Redesigning a nanobody against a HicB-like antitoxin

The target is a protein from the Microgenomates group containing a HicB-like antitoxin domain.

Target sequence: MKTSILRYNVIIRKENRTFIAYVPSLGISDFGKTLEEAKRHVREAITCHIEGLIKTATEVPPPDAEEYYISYAEIPVPAGIKFAF

Starting nanobody, numbered sequentially rather than by an antibody scheme: QVQLQESGGGLVQAGGSLRLSCAASGTTSDIMRMGWYRQAPGKEREFVATIFSRGYINYADSVKGRFTISRDNAKNTVYLQMNSLKPEDTAVYYCAVQPFRGWRDLYWGQGTQVTVSS

Here is the predicted structure of the unmutated complex.
């Protein structure tokens, strides 16, 4: 049996004492009390999600690109602007 | 998609108690975390408490021992029991939630006013 490896990028941020993991290509989140726990939990969530898609013959989102960069931009604005929530 | 309804705010004397509630609707996903933030006049919004699935809880230091967060997963509802209230707890309290499945970090309520008089 031939297997393939699917890569989906995970963005993890620390919030207070908890790590929040998010998978942009799948819209899946999970958490952990350590970075490694968050990574493990979200990997399990991705696996469960993909297995469900396969079992229901639903299209699986393509894997993410191997080179992926995340950066930031700082934009000066007038003080006191209102944010959309 | 996710809609939040806060309730339970009001005016209370220092040393008193209030219980806030927030019901989430409009999602088919289990909710990963639910929490409370507050914003006093002229200040930035600050973290108060968050409860995660399976009961993991974080509190801001300023409220530890006085506030208790809890959730009812069947009702997708989060509660904040606020005891030993102080005038500095006066703020608009916002509910925020994040489901496990969704395309946004947090969904926010419109807020409920809590006023603590001395």
């Amino acid at each position: 049996m031939k297997t393939s490896i699917l890569r989906y990028n995970v963005i993890i941020r620390k919030e207070n004492r908890t790590f929040i993991a998010y998978v942009p290509s799948l819209g899946i989140s999970d958490f952990g009390k350590t970075l490694e726990e968050a990574k493990r939990h979200v990997r399990e969530a991705i696996t469960c999600h993909i297995e469900g898609l396969i079992k229901t013959a639903t299209e699986v989102p393509p894997p993410d690109a191997e080179e992926y960069y995340i950066s930031y931009a700082e934009i000066p604005v007038p003080a006191g602007i209102k944010f959309a929530f | 998609q996710v809609q939040l309804q806060e309730s339970g705010g009001g005016l209370v004397q220092a040393g008193g108690s209030l219980r806030l509630s927030c019901a989430a609707s409009g999602t088919t996903s289990d909710i990963m975390r639910m929490g409370w933030y507050r914003q006093a006049p002229g200040k930035e919004r600050e973290f108060v408490a968050t409860i995660f699935s399976r009961g993991y809880i974080n509190y801001a230091d300023s409220v530890k021992g006085r506030f208790t967060i809890s959730r009812d997963n069947a009702k997708n509802t989060v509660y904040l029991q606020m005891n030993s209230l102080k005038p500095e707890d006066t703020a608009v309290y916002y509910c925020a939630v994040q489901p496990f499945r969704g395309w946004r970090d947090l969904y926010w309520g419109q807020g409920t006013q809590v006023t603590v008089s001395s």

All structures and binding outcomes here are computed predictions, not measurements.

1. Changing the binder's Arg33 to Pro, in CDR1, ranks lower than the starting design. Neither version is placed reliably on the target, so contacts cannot explain the difference. The starting design remains the running best.

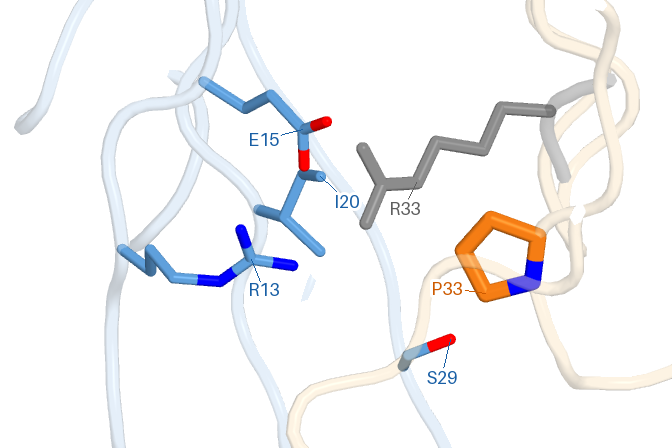
Arg33 to Pro, with the old side chain in gray, the new one in orange, and target residues Arg13, Glu15, Ile20 and Ser29 in blue. Throughout, dashed lines are the polar contacts of just the one model drawn; the text goes by what most predictions agree on, which may be fewer bonds.

2. Asn58 to Asp, in CDR2, is predicted to boost binding and becomes the running best. The nanobody now takes a definite position, with Asp58 against a target loop. There it hydrogen-bonds to Asn16, Thr18 and the backbone of Arg17, and forms a salt bridge with the Arg17 side chain. Asn and Asp are nearly the same shape, so the likely benefit is a negative charge facing a positive residue and several hydrogen-bond donors.

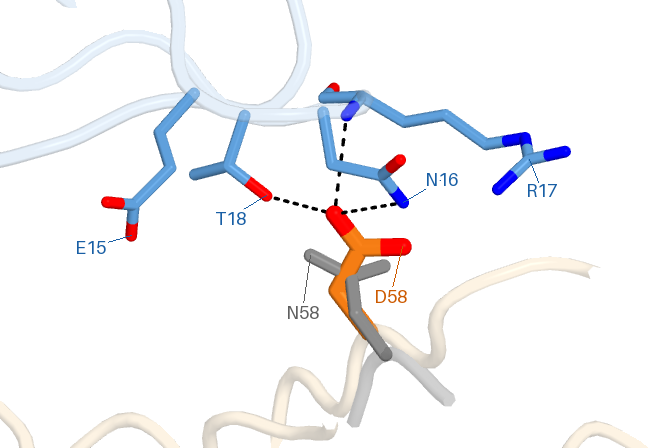
Asn58 to Asp beside the target's Glu15, Asn16, Arg17 and Thr18.

3. Phe52 to Asp, in CDR2, is far inferior by the score. In the running best, the ring rests on the target's strand residues Thr18, Ile20 and Phe31, while the variant has no reliable placement. A small, charged side chain is probably a poor match for this largely nonpolar patch.

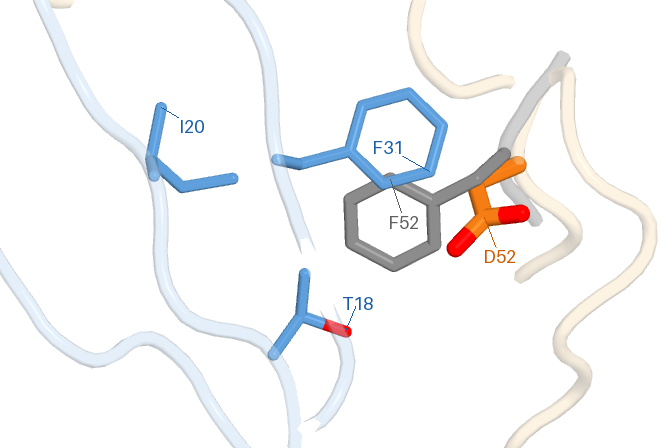
Phe52 to Asp with the target's Thr18, Ile20 and Phe31.

4. Gln98 to Leu, in CDR3, is predicted to be damaging. Gln98 hydrogen-bonds to the target's Ser29, which a leucine side chain cannot do. Losing that bond may be why the variant's position becomes uncertain.

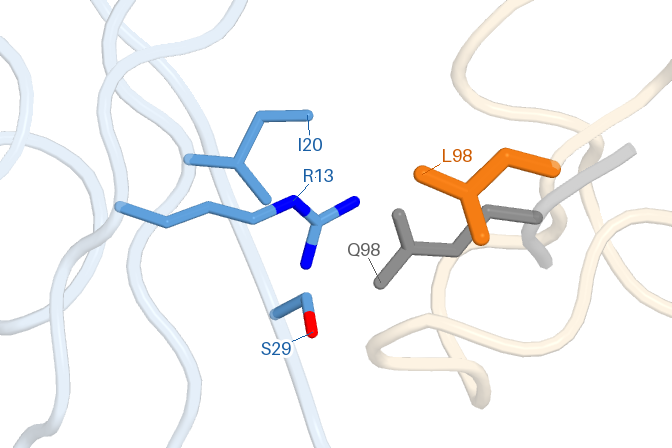
Gln98 to Leu near the target's Arg13, Ile20 and Ser29.

5. This step combines Met32 to Leu in CDR1, Asp58 to Asn in CDR2 and Gly102 to Ser in CDR3, and it ranks far lower. No dependable complex emerges. In the running best, Met32 nestles against the target's Ile20, Ser29, Asp30 and Phe31, Asp58 pairs with target Arg17, and Gly102 shares a backbone hydrogen bond with target Gly27. Undoing step 2 probably costs something, but the three effects cannot be separated.

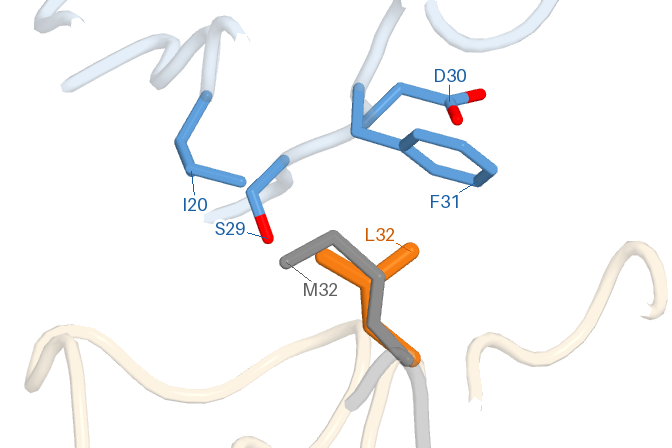
Met32 to Leu among the target's Ile20, Ser29, Asp30 and Phe31.

6. Ile57 to Thr, in CDR2, is predicted to diminish binding sharply. Ile57 has no consistent contact with the target and the variant cannot be placed with confidence, so the contacts do not explain this result. One possibility is that isoleucine helps hold CDR2 in shape.

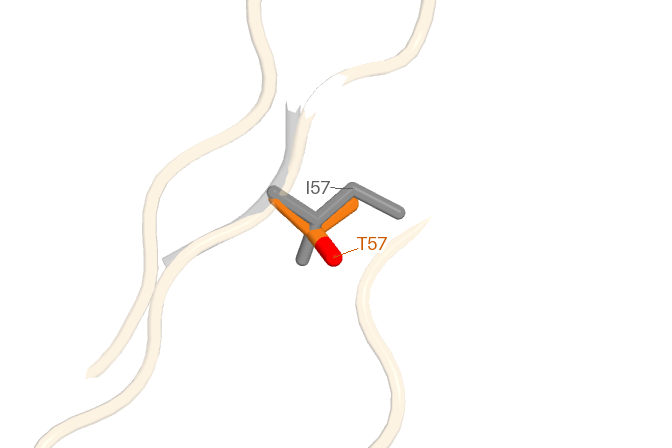
Ile57 to Thr, with the variant overlaid on the earlier design's pose and no target residue near enough to draw.

7. Phe52 to Tyr is inferior by the score. The replacement adds a hydroxyl to the ring that lies against the target's Thr18, Ile20 and Phe31, and the predicted arrangement becomes uncertain. The polar group may be hard to accommodate in this particular design, though no contact shows why.

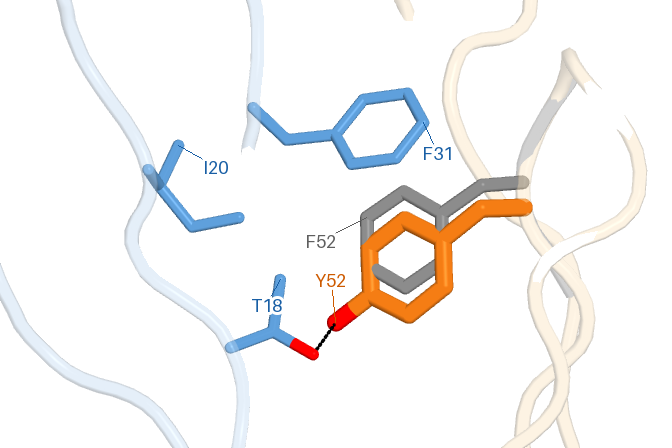
Phe52 to Tyr beside the target's Thr18, Ile20 and Phe31.

8. Arg54 to Leu, in CDR2, is predicted to be very damaging. The arginine forms a salt bridge with the target's Asp30 and leans on its Phe31 and His41. Leucine offers neither the charge nor the reach, which may explain why the variant finds no convincing position.

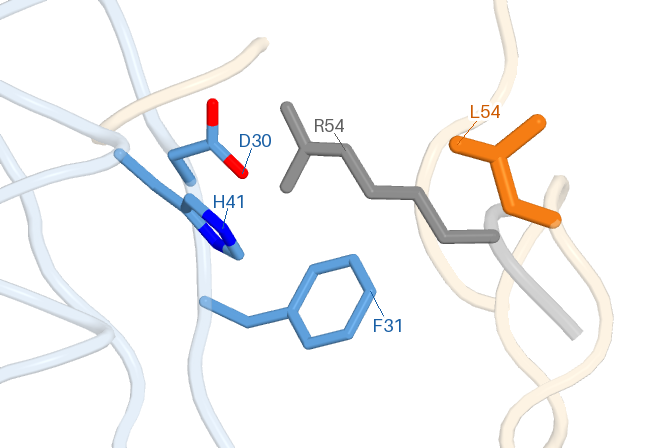
Arg54 to Leu, overlaid on the earlier design's pose, with the target's Asp30, Phe31 and His41.

9. Phe52 to Leu ranks far lower. Leucine is hydrophobic, yet the nanobody no longer settles over the target's Thr18, Ile20 and Phe31. Since Leu and Asp both cost more than Tyr, this patch seems to prefer a broad aromatic ring.

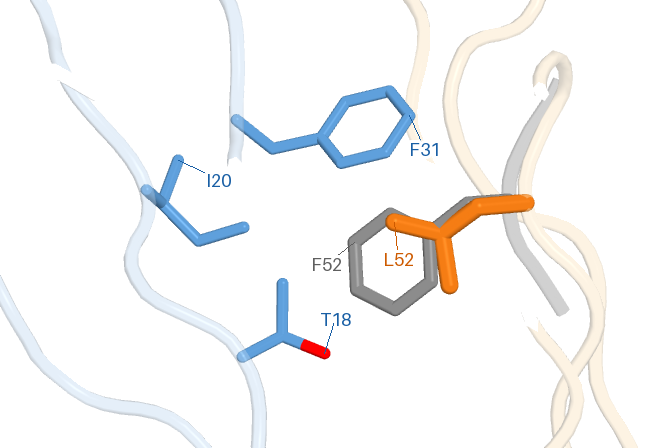
Phe52 to Leu with the target's Thr18, Ile20 and Phe31.

10. Arg33 to Tyr, Tyr56 to Thr and Arg101 to Leu, one in each CDR, are together far inferior by the score. In the running best, Arg33 makes a salt bridge to target Glu15 and touches target Ile20. Tyr56 lies along the target's Phe31 and Lys33, and Arg101 hydrogen-bonds to His49 on a target helix. The variant gives up two positive charges and the ring at position 56, and has no clear binding mode. Any of these losses could be responsible.

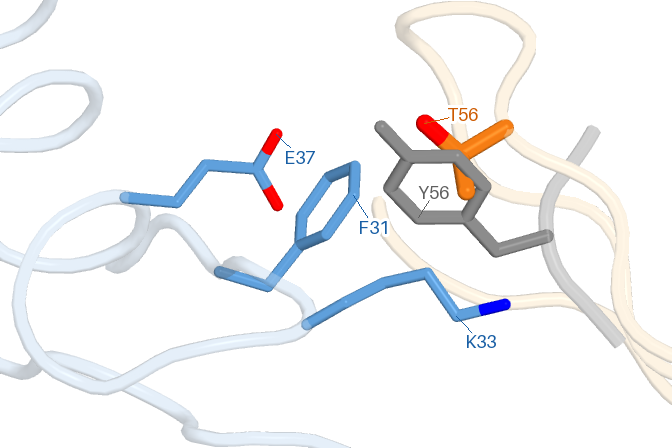
Tyr56 to Thr near the target's Phe31, Lys33 and Glu37.

11. Tyr56 to Phe, with Arg101 to Gln and Leu106 to Phe in CDR3, is predicted to diminish binding. Position 56 keeps the ring that meets target Phe31 and Lys33, while the shorter Gln101 may not reach target His49. Leu106 has no lasting contact to lose. With the variant's placement uncertain, no single replacement can be blamed.

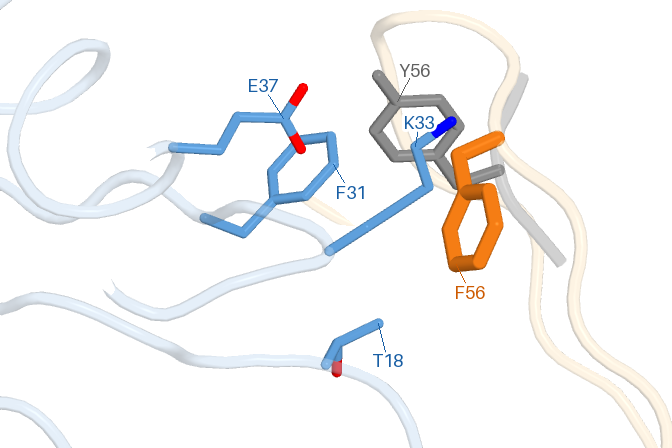
Tyr56 to Phe with the target's Thr18, Phe31, Lys33 and Glu37.

12. Arg104 to Gly, in CDR3, is far superior by the score and joins Asp58 in the running best. The arginine has no stable partner on the target, whereas the glycine backbone hydrogen-bonds to target Arg13. The binder's Trp103 trades contacts with target Leu26 and Gly27 for a backbone hydrogen bond to target Tyr22, and its framework Tyr94 now meets target Phe85. Glycine's flexibility may let the loop settle more favorably, and removing a positive charge near target Arg13 could also help.

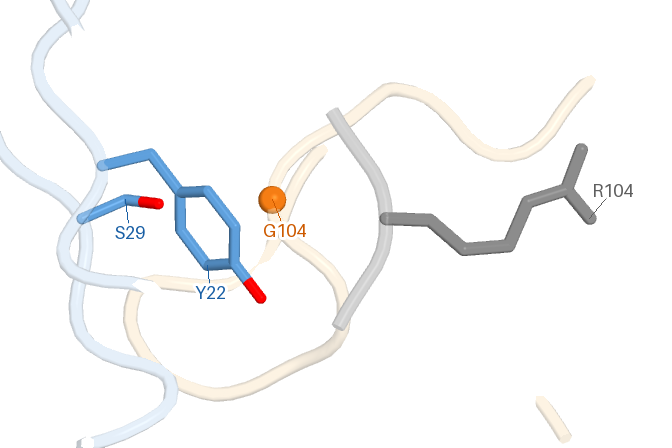
Arg104 to Gly with the target's Tyr22 and Ser29.

13. Arg33 to Leu, with Phe100 to Arg and Arg101 to Thr in CDR3, ranks far lower. Arg100 keeps the backbone bond to target Ser29 and adds a salt bridge to target Asp30, and Gln98 gains a hydrogen bond to target Arg13. However, Leu33 loses the salt bridge and only grazes the target's Glu15 and Ile20. Thr101 loses target His49 and merely brushes target Gly27 and Ile28. In CDR2, Tyr56 slips off target Phe31, and Asp58 loses some contact with target Asn16 and Thr18. These scattered losses apparently outweigh the new bonds.

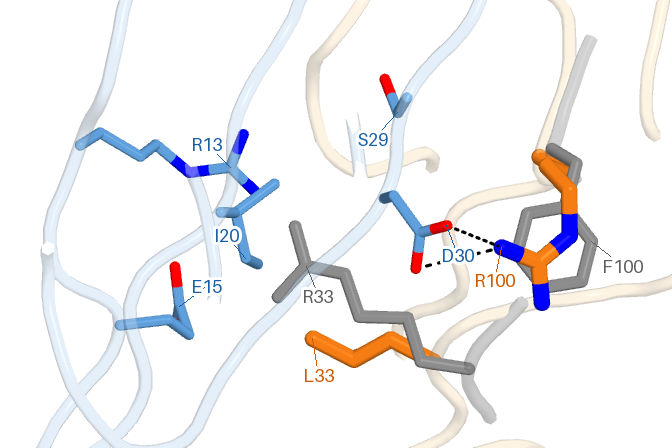
Phe100 to Arg and Arg33 to Leu with the target's Arg13, Glu15, Ile20, Ser29 and Asp30.

14. Arg33 to Leu, Phe52 to Tyr and, in CDR3, Trp103 to Ile are together predicted to be highly damaging. The variant has no trustworthy placement. It removes the charge that pairs with target Glu15, alters the ring over target Ile20, and puts a branched side chain where the backbone bonds to target Tyr22. Arg33 to Leu is shared with step 13, which makes it a suspect, but neither step isolates it.

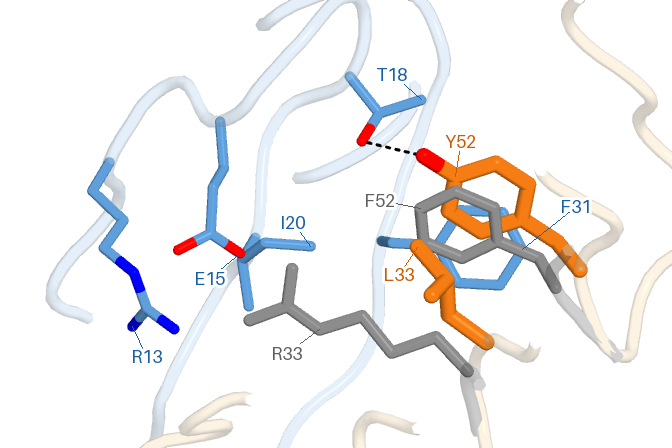
Phe52 to Tyr and Arg33 to Leu with the target's Arg13, Glu15, Thr18, Ile20 and Phe31.

15. Phe100 to Tyr is predicted to be tolerated, ranking about level with the running best, which stays unchanged. The backbone hydrogen bond to target Ser29 survives, and the ring adds contact with target Asp30. A position that works mainly through its backbone may be indifferent to so modest a change.

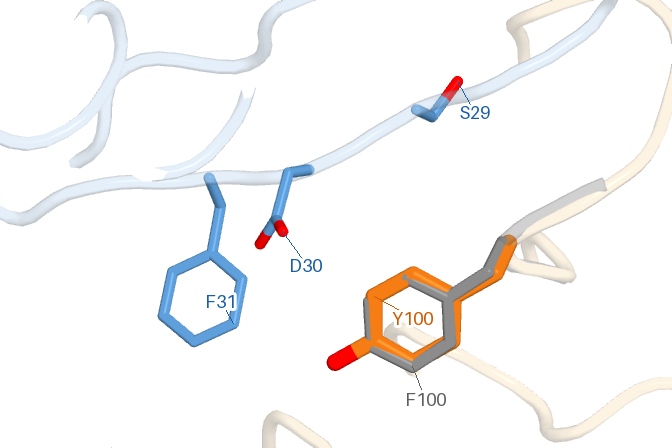
Phe100 to Tyr beside the target's Ser29, Asp30 and Phe31.

16. Asp58 to Tyr is predicted to diminish binding greatly. A bulky, neutral ring replaces the carboxylate that engages the target's Asn16, Arg17 and Thr18, and the complex is no longer well defined. Together with step 2, this suggests that the loop favors a compact, negatively charged partner.

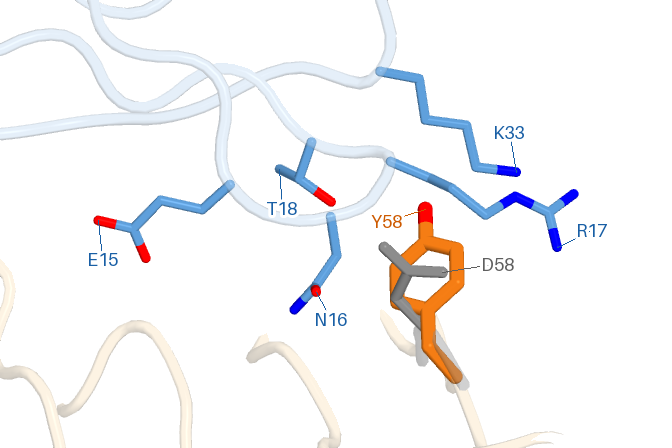
Asp58 to Tyr with the target's Glu15, Asn16, Arg17, Thr18 and Lys33.

17. Asp105 to Glu, in CDR3, ranks lower. Asp105 forms a salt bridge with target Arg13, but Glu105 holds no consistent contact, and the binder's Gly104 also loses its bond to that arginine. The charge is the same, so the extra methylene probably upsets the local geometry.

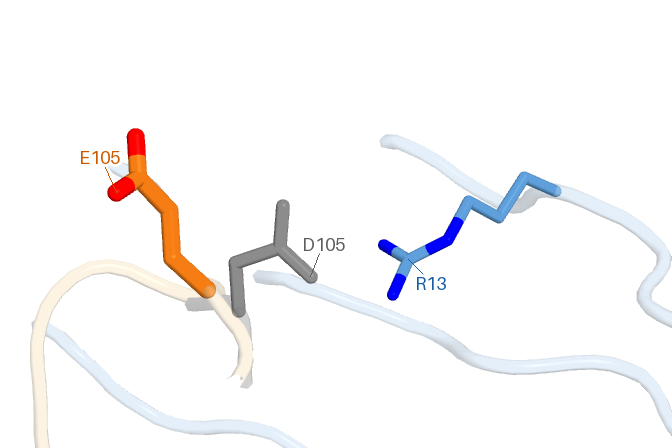
Asp105 to Glu beside the target's Arg13.

18. Phe52 to Tyr, Phe100 to Tyr and Leu106 to Lys are together predicted to be advantageous, and all three enter the running best. Lys106 makes a salt bridge to target Glu15, where leucine had no regular partner. Tyr52 still covers the target's Thr18, Ile20 and Phe31, Tyr100 behaves as in step 15, and Tyr56 gains a hydrogen bond to target Thr18. Alone, Tyr100 is neutral and Tyr52 ranks lower in an earlier design, so the new salt bridge is a plausible explanation. Lys106 is never tested by itself, however, and the gain belongs to the combination.

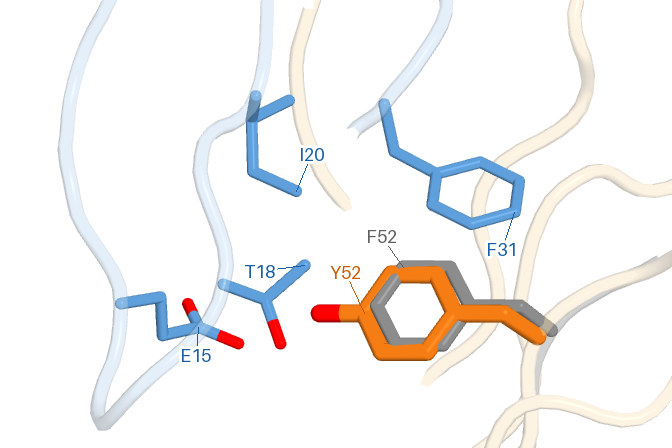
Phe52 to Tyr with the target's Glu15, Thr18, Ile20 and Phe31.

The best design overall comes from step 18 and carries Phe52 to Tyr, Asn58 to Asp, Phe100 to Tyr, Arg104 to Gly and Leu106 to Lys. It ranks far higher than the start, and its interface is predicted with moderate confidence.

Final sequence: QVQLQESGGGLVQAGGSLRLSCAASGTTSDIMRMGWYRQAPGKEREFVATIYSRGYIDYADSVKGRFTISRDNAKNTVYLQMNSLKPEDTAVYYCAVQPYRGWGDKYWGQGTQVTVSS

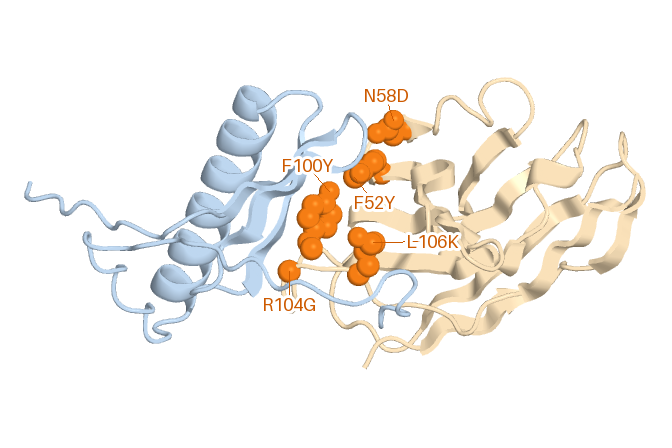
The whole final complex, with the target in pale blue, the binder in pale orange and the side chains that differ from the start as orange spheres.

The predictions favor a binder that covers the target's nonpolar strand surface around Ile20 and Phe31. The binder's Met32 and aromatic rings at positions 52 and 56 do this job. Position 52 suits Phe, or Tyr in the final combination, while Leu and Asp fare badly.

Around that patch, they favor matched charges: Asp58 for the target's Arg17 loop, Asp105 for its Arg13, and Arg33 and Lys106 for its Glu15. Polar side chains at Gln98 and Arg101 supply hydrogen bonds to target Ser29 and His49. CDR3 also engages through its backbone at positions 100, 102, 103 and 104, with glycine much preferred to arginine at 104.

The predictions argue against neutralizing Asp58, lengthening Asp105, or putting leucine in place of Gln98 or Arg54, although Arg54 is not among the final design's contacts. Every variant that replaces Arg33 also ranks lower, mostly alongside other changes. Even residues without a target contact call for care, as Ile57 to Thr shows.